Substitutions in a nanobody directed against a multicopper oxidase domain

The starting design was a 112-residue nanobody, modelled with all three CDRs and part of its framework against strands and loops of a multicopper oxidase domain-containing protein from the Terrabacteria group. All structures and changes in binding described here were predicted, and none was measured.

Target sequence: MPTRVADRLERSGLLNATVDATRTITFDDDLTVSPHAFKIDNQTFDHDRVDIRAKLGSVEEWTLVNNTDDEHPFHIHINDFIVTSINGEPVMDPHLQDTAMIPARGRVTIRQRFEDFVGKWVMHCHILGHEDLGMMATVEIVR

Starting nanobody: EVQLVESGGGLVQAGGSLRLSCVASGITLEGNFNAWYRQPPGNERDWVATIFGDIPFYADSVKGRFTVSRDNAKNTLYLQMNSLEPEDTATYYCWDLENKIWGQGTLVTVSS

Predicted complex (target, then binder):
């Protein structure tokens, strides 16, 4: 349910915004190792690595590709996003959200504007076990 | 009422140390992204440090000299600033991402 802080004008602006960059981000697992590894862009989390660098003020469109047999609730701690498609099908009534379920063996496209958050932040799968086993990445917002 | 209140700023000689505190009320900092920003005189607000859980991140200009930490029992965010340089002179602000709220700021002046 949207609130007054989930501004309709901001969401409408995202629907019609010029997209400044696109990215494909993959979610994978490696069940052949112990403990199991859970990966974003084929890497486990590394505190000292910046995985994505985006400009403050830009609008980016990300395709989140799930190469695993598990659903993954994607979460990002920067700005809310809208989901524009699920498995290639347009979402007809998008809303601002901070978490989206990526279907098993499927994909989701999101769009977001990076506002107010210069610095380093994280994105991750919202399943605690997957996060703890590496399904987290660092996003840096720069001017 | 929700607020963040910074303290601990002041005048310090180059090479000195200060510890800033940010006390939260009306919200709980544990589990949130908390950050320190600073605004040098006549300049834009710059990122200093972020903490999420036990994971800290630092701007290159302060890495190795500043330490961000959080005391969940006191609902307080800290910034330990060592080896201060005149370039660290700024108003320092606390930020909570989840509630999108700034503190009032605390002035740090580093003299040579």
């Amino acid at each position: 349910m949207p609130t007054r802080v989930a501004d309709r004008l901001e969401r409408s602006g995202l629907l019609n915004a010029t997209v400044d960059a696109t990215r494909t981000i993959t979610f994978d697992d490696d069940l052949t190792v112990s403990p199991h590894a859970f990966k974003i862009d084929n890497q486990t989390f590394d505190h000292d690595r910046v995985d994505i660098r985006a400009k403050l003020g830009s609008v980016e469109e990300w395709t989140l590709v799930n190469n695993t047999d598990d659903e993954h609730p994607f979460h990002i701690h920067i700005n809310d996003f809208i989901v524009t498609s699920i498995n290639g099908e347009p979402v007809m009534d998008p809303h601002l959200q901070d978490t989206a379920m990526i279907p098993a063996r499927g994909r989701v496209t999101i769009r977001q504007r990076f506002e107010d958050f210069v610095g380093k932040w994280v994105m991750h799968c919202h399943i605690l076990g997957h996060e703890d086993l590496g399904m987290m990445a660092t996003v840096e917002i720069v001017r | 009422e929700v607020q963040l209140v910074e303290s601990g700023g002041g005048l310090v000689q180059a090479g000195g140390s200060l510890r800033l505190s940010c006390v939260a009320s009306g919200i709980t900092l544990e589990g949130n992204f908390n950050a320190w920003y600073r605004q040098p005189p006549g300049n834009e607000r710059d990122w200093v440090a972020t903490i999420f859980g036990d994971i800290p991140f630092y701007a290159d200009s302060v890495k190795g000299r500043f330490t961000v930490s959080r005391d969940n029992a006191k609902n307080t965010l800290y910034l330990q600033m060592n080896s201060l340089e005149p370039e660290d002179t700024a108003t320092y602000y606390c930020w909570d991402l989840e509630n999108k709220i700034w503190g009032q700021g605390t002035l740090v002046t580093v003299s040579s």

Numbering runs sequentially along each chain and follows no antibody scheme. The binder's Phe33, Phe52 and Leu97 gathered around target His77 and the strand bearing Trp121 and Val122. In CDR2, Ile55 met target Phe45 and Met136, and Phe57 lay on target Lys120 and Val122, while Trp95 in CDR3 touched target Phe117. In the framework, Tyr37 and Trp47 engaged target Val118 to Lys120, and Glu44, Arg45 and Asp46 held target Arg143. Each candidate was compared with its parent, the best design up to that point.

Changing phenylalanine 57 to leucine in CDR2 was predicted to be tolerated, without advantage, and the parent was kept. Leucine stayed on target Lys120 but exchanged Val122 for His47. A backbone hydrogen bond formed between binder Tyr58 and target Lys120 as another, between binder Pro56 and target His47, disappeared, so the changes may have balanced.

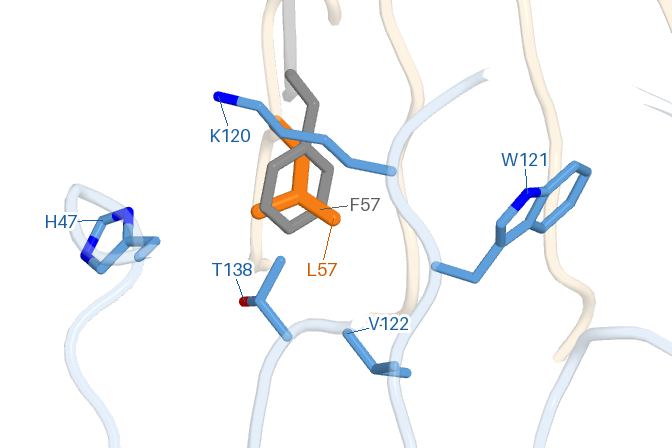
Phenylalanine 57 to leucine near target His47, Lys120 and Val122, with the old side chain gray, the new one orange and target residues blue. Throughout, dashed lines are the polar contacts of just the one model drawn; the text goes by what most predictions agree on, which may be fewer bonds.

Substitution of phenylalanine 52 to tryptophan, also in CDR2, left predicted affinity about level and was not adopted. The larger ring kept target His77 and Val122 and reached His124 and Met136, but this wider coverage brought no evident benefit.

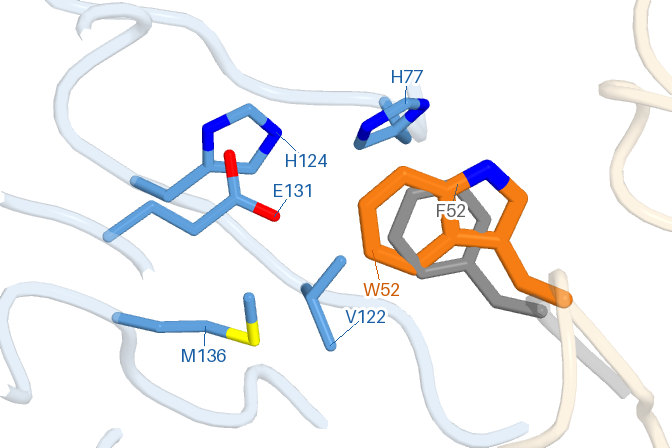
Phenylalanine 52 to tryptophan, with target His77, Val122, His124 and Met136.

A candidate combining phenylalanine 52 to aspartate, isoleucine 55 to methionine and phenylalanine 57 to asparagine was inferior by the score. Asp52 hydrogen-bonded to target His77, and Met55 traded target Phe45 for His47. Neither new polar residue covered target Val122 as the rings had. Reduced hydrophobic packing across CDR2 was a plausible cause, though no single substitution could be blamed.

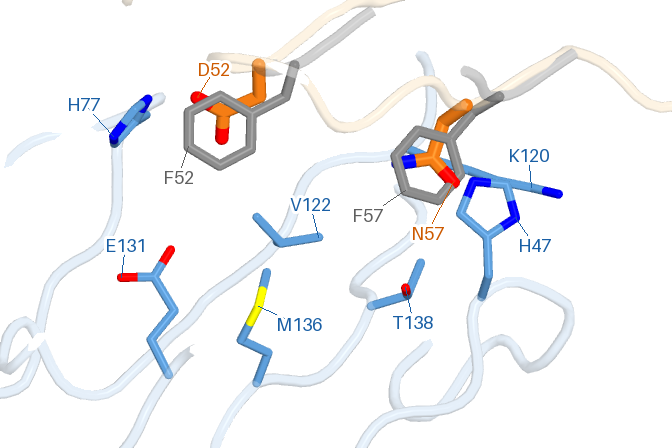
Phenylalanine 57 to asparagine and phenylalanine 52 to aspartate, with target His77, Lys120 and Val122.

Together, threonine 50 to isoleucine, proline 56 to threonine and phenylalanine 57 to aspartate gave a large predicted loss. In the parent, these CDR2 residues had respectively grazed target Lys120 and Trp121, bonded to His47, and covered Lys120 and Val122. The candidate could not be placed reliably on the target, leaving the cause unresolved.

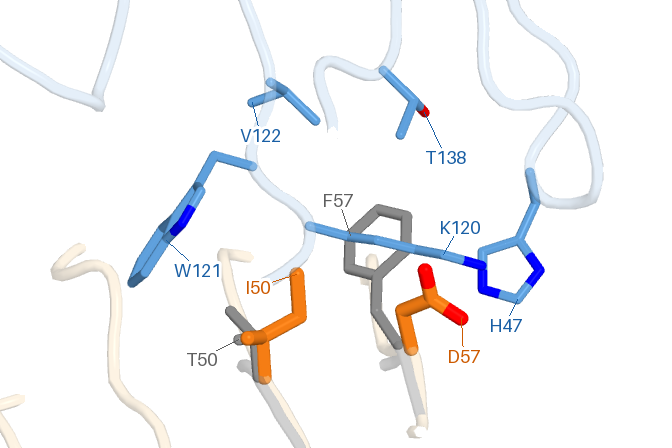
Phenylalanine 57 to aspartate and threonine 50 to isoleucine, overlaid on the parent's pose near target Lys120, Trp121 and Val122.

Phenylalanine 33 to proline and alanine 35 to aspartate in CDR1, with phenylalanine 57 to tyrosine, were predicted to be severely damaging. No dependable binding arrangement emerged. Proline removed a ring from target His77, Trp121 and Val122, and aspartate added charge at a position without stable target contact. Either might have disturbed the nanobody's own structure, but their effects were inseparable from the tyrosine's.

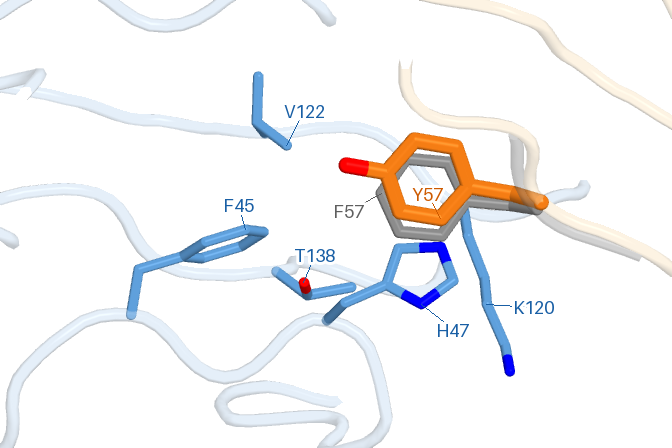
Phenylalanine 57 to tyrosine, overlaid on the parent's pose near target His47, Lys120 and Val122.

With phenylalanine 52 to tryptophan, proline 56 to threonine and lysine 100 to arginine, predicted affinity was higher, and this candidate became the parent. Trp52 again added target His124 and Met136, and Thr56 preserved the backbone bond to target His47. In CDR3, where Lys100 had made no lasting contact, Arg100 hydrogen-bonded to the backbone of target Ile78. Binder Thr50 also gained a bond to the backbone of target Lys120. Since Trp52 alone had been neutral, the gain probably required at least one of the other substitutions.

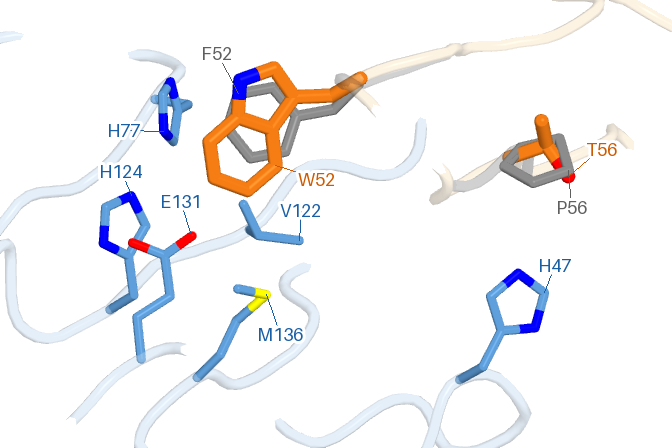
Phenylalanine 52 to tryptophan and proline 56 to threonine, with target His47, His77, His124 and Met136.

Converting threonine 50 to aspartate was expected to hurt greatly. Threonine had bonded to the backbone of target Lys120, and the candidate had no credible modelled complex. A carboxylate cannot donate a hydrogen bond as a hydroxyl does and is costly to bury, which may have explained the loss.

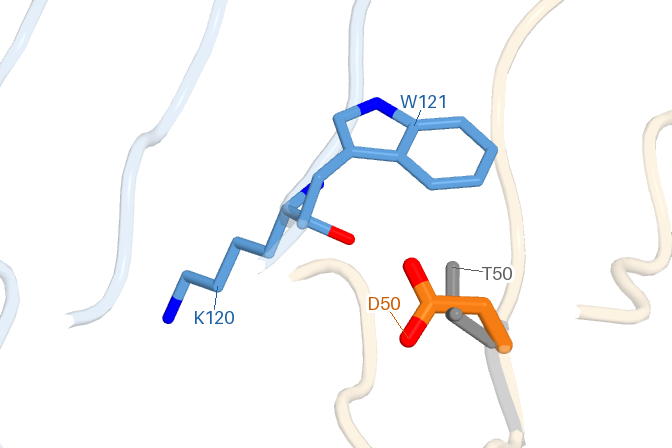
Threonine 50 to aspartate, overlaid on the parent's pose beside target Lys120 and Trp121.

Changing threonine 50 to leucine lowered predicted affinity. Leucine only brushed target Lys120, without the hydrogen bond, and binder Trp52 lost target His77 and His124, although binder Phe57 gained target His47. The position appeared to suit a small, uncharged hydrogen-bonding residue.

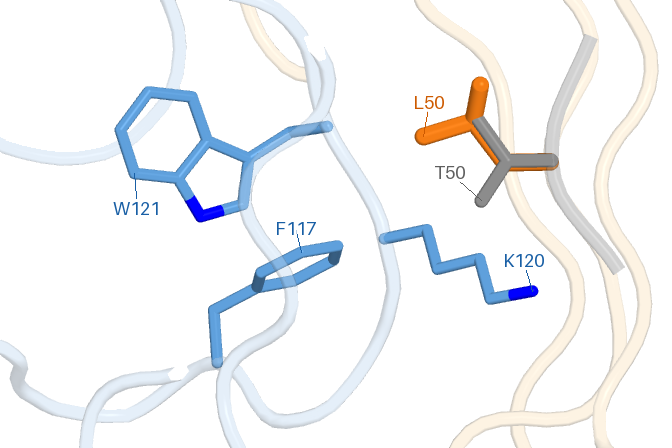
Threonine 50 to leucine, with target Phe117, Lys120 and Trp121.

In CDR3, leucine 97 to serine was predicted to be tolerated but was not carried forward. Leu97 rested only on target His77 in this parent, and serine kept a glancing contact there, suggesting that this packing contributed little.

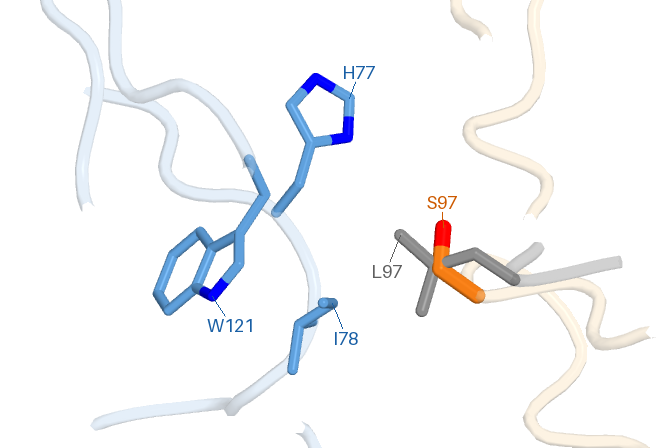
Leucine 97 to serine, with target His77, Ile78 and Trp121.

Substitution of phenylalanine 57 to serine produced a large predicted loss. The ring had spanned target Lys120, Trp121, Val122 and Thr138, and with serine the nanobody's placement became uncertain. A small polar side chain presumably could not cover this strand surface.

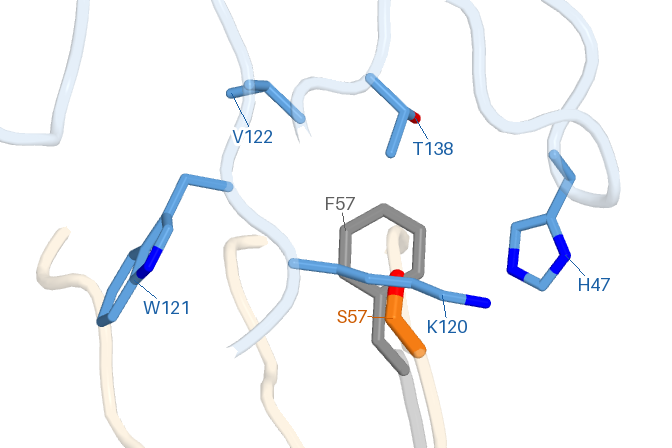
Phenylalanine 57 to serine, with target Lys120, Trp121, Val122 and Thr138.

On the same parent, phenylalanine 57 to leucine was about equal by the score, and phenylalanine stayed. Leucine held target Lys120 and Trp121 but released Val122 and Thr138. Target Lys120 gained a hydrogen bond from the backbone of binder Tyr58 and a salt bridge with binder Asp60, while binder Lys63 paired with target Asp48. Partial hydrophobic coverage, perhaps aided by these additions, seemed sufficient.

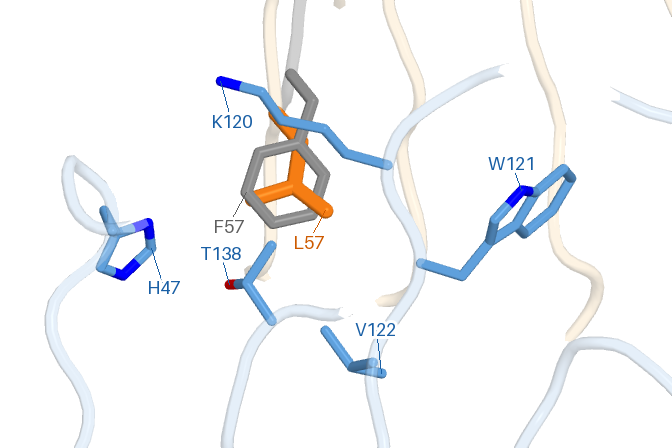
Phenylalanine 57 to leucine, with target Lys120, Trp121, Val122 and Thr138.

Combining phenylalanine 33 to arginine, alanine 35 to tyrosine and threonine 56 to serine made predicted affinity far lower. Phe33 had lain on target His77, Trp121 and Val122, and the Thr56 backbone had bonded to target His47. Crowding or positive charge in CDR1 might have been responsible, but there was no trustworthy complex to inspect.

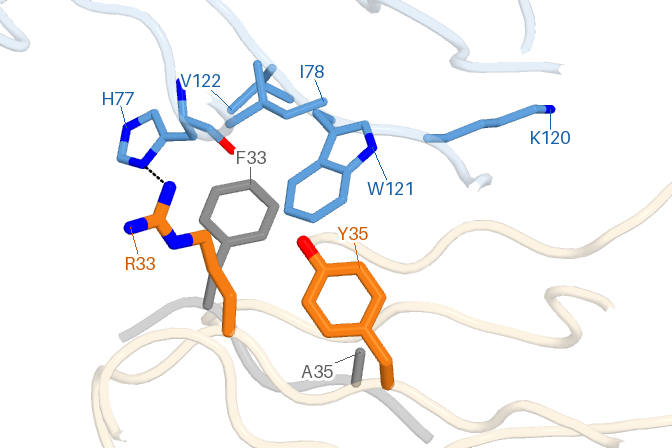
Phenylalanine 33 to arginine and alanine 35 to tyrosine, with target His77, Trp121 and Val122.

In CDR3, tryptophan 95 to leucine gave a predicted gain and was carried forward. Trp95 had touched target Phe117 in the starting design but made no persistent contact in the parent. Leucine restored that packing, possibly because a smaller hydrophobic side chain fitted more easily beside the target ring.

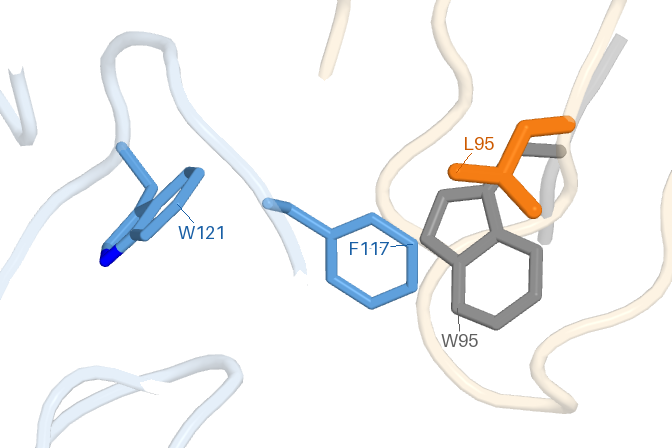
Tryptophan 95 to leucine, with target Phe117 and Trp121.

In CDR1, phenylalanine 33 to aspartate was predicted to be advantageous, and the candidate became the parent. Aspartate gave up target Trp121 and Val122, stayed against His77 while adding a hydrogen bond to it, and touched Ile78. A polar partner for the histidine's imidazole was apparently worth more than the aromatic packing it replaced.

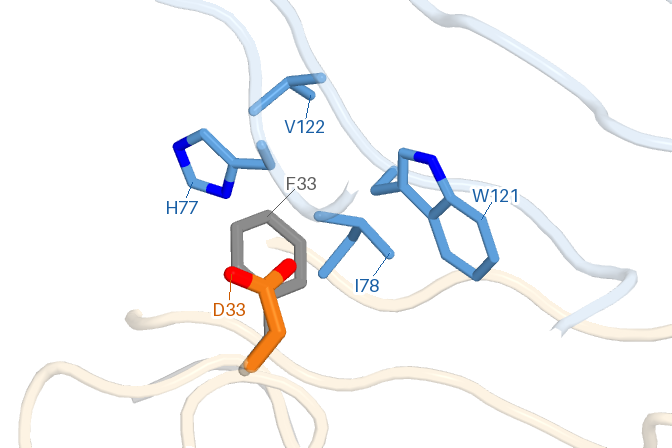
Phenylalanine 33 to aspartate, with target His77, Ile78, Trp121 and Val122.

Changing leucine 95 to isoleucine made no appreciable difference to predicted affinity, so leucine was retained. Both isomers lay against target Phe117, suggesting that the position of the branch mattered little.

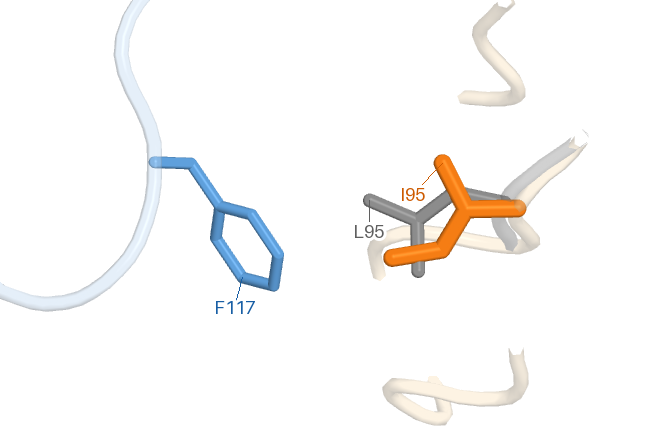
Leucine 95 to isoleucine, beside target Phe117.

Substitution of aspartate 33 to isoleucine was expected to hurt. Isoleucine still touched target His77 but lost both the hydrogen bond and the contact with Ile78. New contacts elsewhere, including a hydrogen bond from binder Glu98 to target His77, did not compensate, which supported a role for a hydrogen-bond acceptor at position 33 itself.

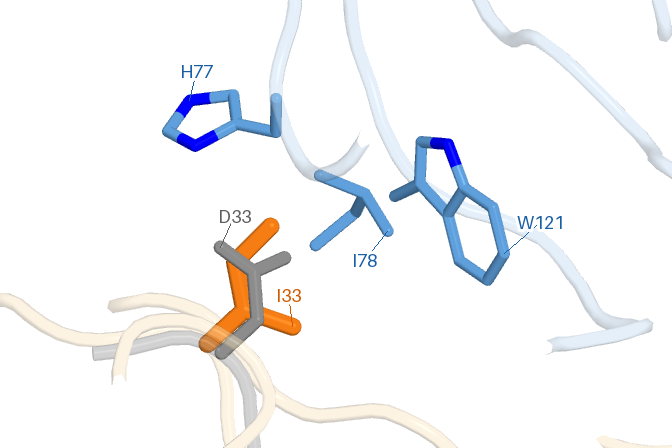
Aspartate 33 to isoleucine, with target His77, Ile78 and Trp121.

Introduced alongside Asp33 and Leu95, phenylalanine 57 to leucine was again predicted to be neutral and was not kept. Leucine retained target Lys120, Trp121 and Thr138 but not Val122. The backbone of binder Tyr58 bonded to target Lys120 and binder Trp52 regained target His124, perhaps offsetting the hydrogen bonds lost by binder Thr56 and Arg100.

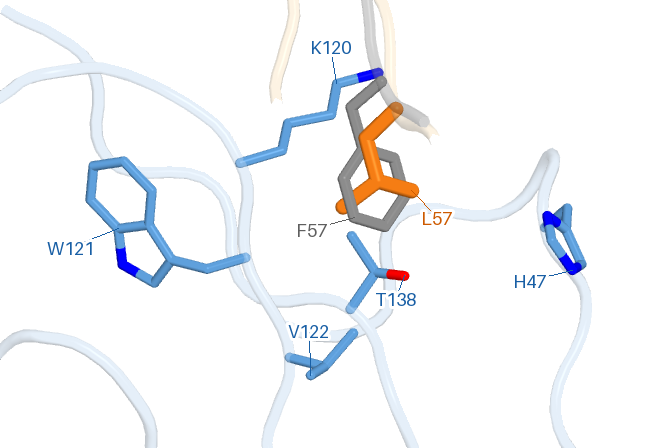
Phenylalanine 57 to leucine, among target His47, Lys120, Trp121, Val122 and Thr138.

The best design overall carried Asp33, Trp52, Thr56, Leu95 and Arg100. It was far superior to the starting design by the score, and its interface was predicted with confidence.

Final nanobody: EVQLVESGGGLVQAGGSLRLSCVASGITLEGNDNAWYRQPPGNERDWVATIWGDITFYADSVKGRFTVSRDNAKNTLYLQMNSLEPEDTATYYCLDLENRIWGQGTLVTVSS

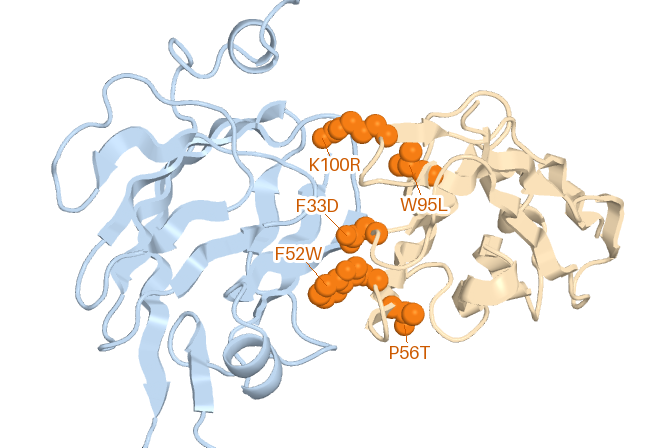
The whole final complex, with the target pale blue, the binder pale orange and side chains that differ from the start as orange spheres.

Taken together, the predictions favored hydrophobic coverage of the target's Lys120 to Val122 strand and Phe117, combined with well-placed hydrogen bonds. Phenylalanine or leucine served at binder position 57 over that strand, and leucine or isoleucine at 95 against target Phe117. Aspartate was preferred at 33, facing target His77, and threonine at 50, facing the backbone of target Lys120. Binder Trp52, Thr56 and Arg100 were favored only as a group. In the final model, Arg100 bonded to the backbone of target Ile78 and formed a salt bridge with target Asp116, despite lying near the like charge of target Arg8. Binder Ile55 remained on target Phe45 and Met136, and the framework contacts of Tyr37, Glu44, Arg45 and Trp47 persisted but were never varied. Position 97 tolerated serine where it was tried. The predictions argued against serine at 57, aspartate or leucine at 50 and a hydrophobic residue at 33, and, with the individual causes unresolved, against making both 52 and 57 polar or altering 33 and 35 together.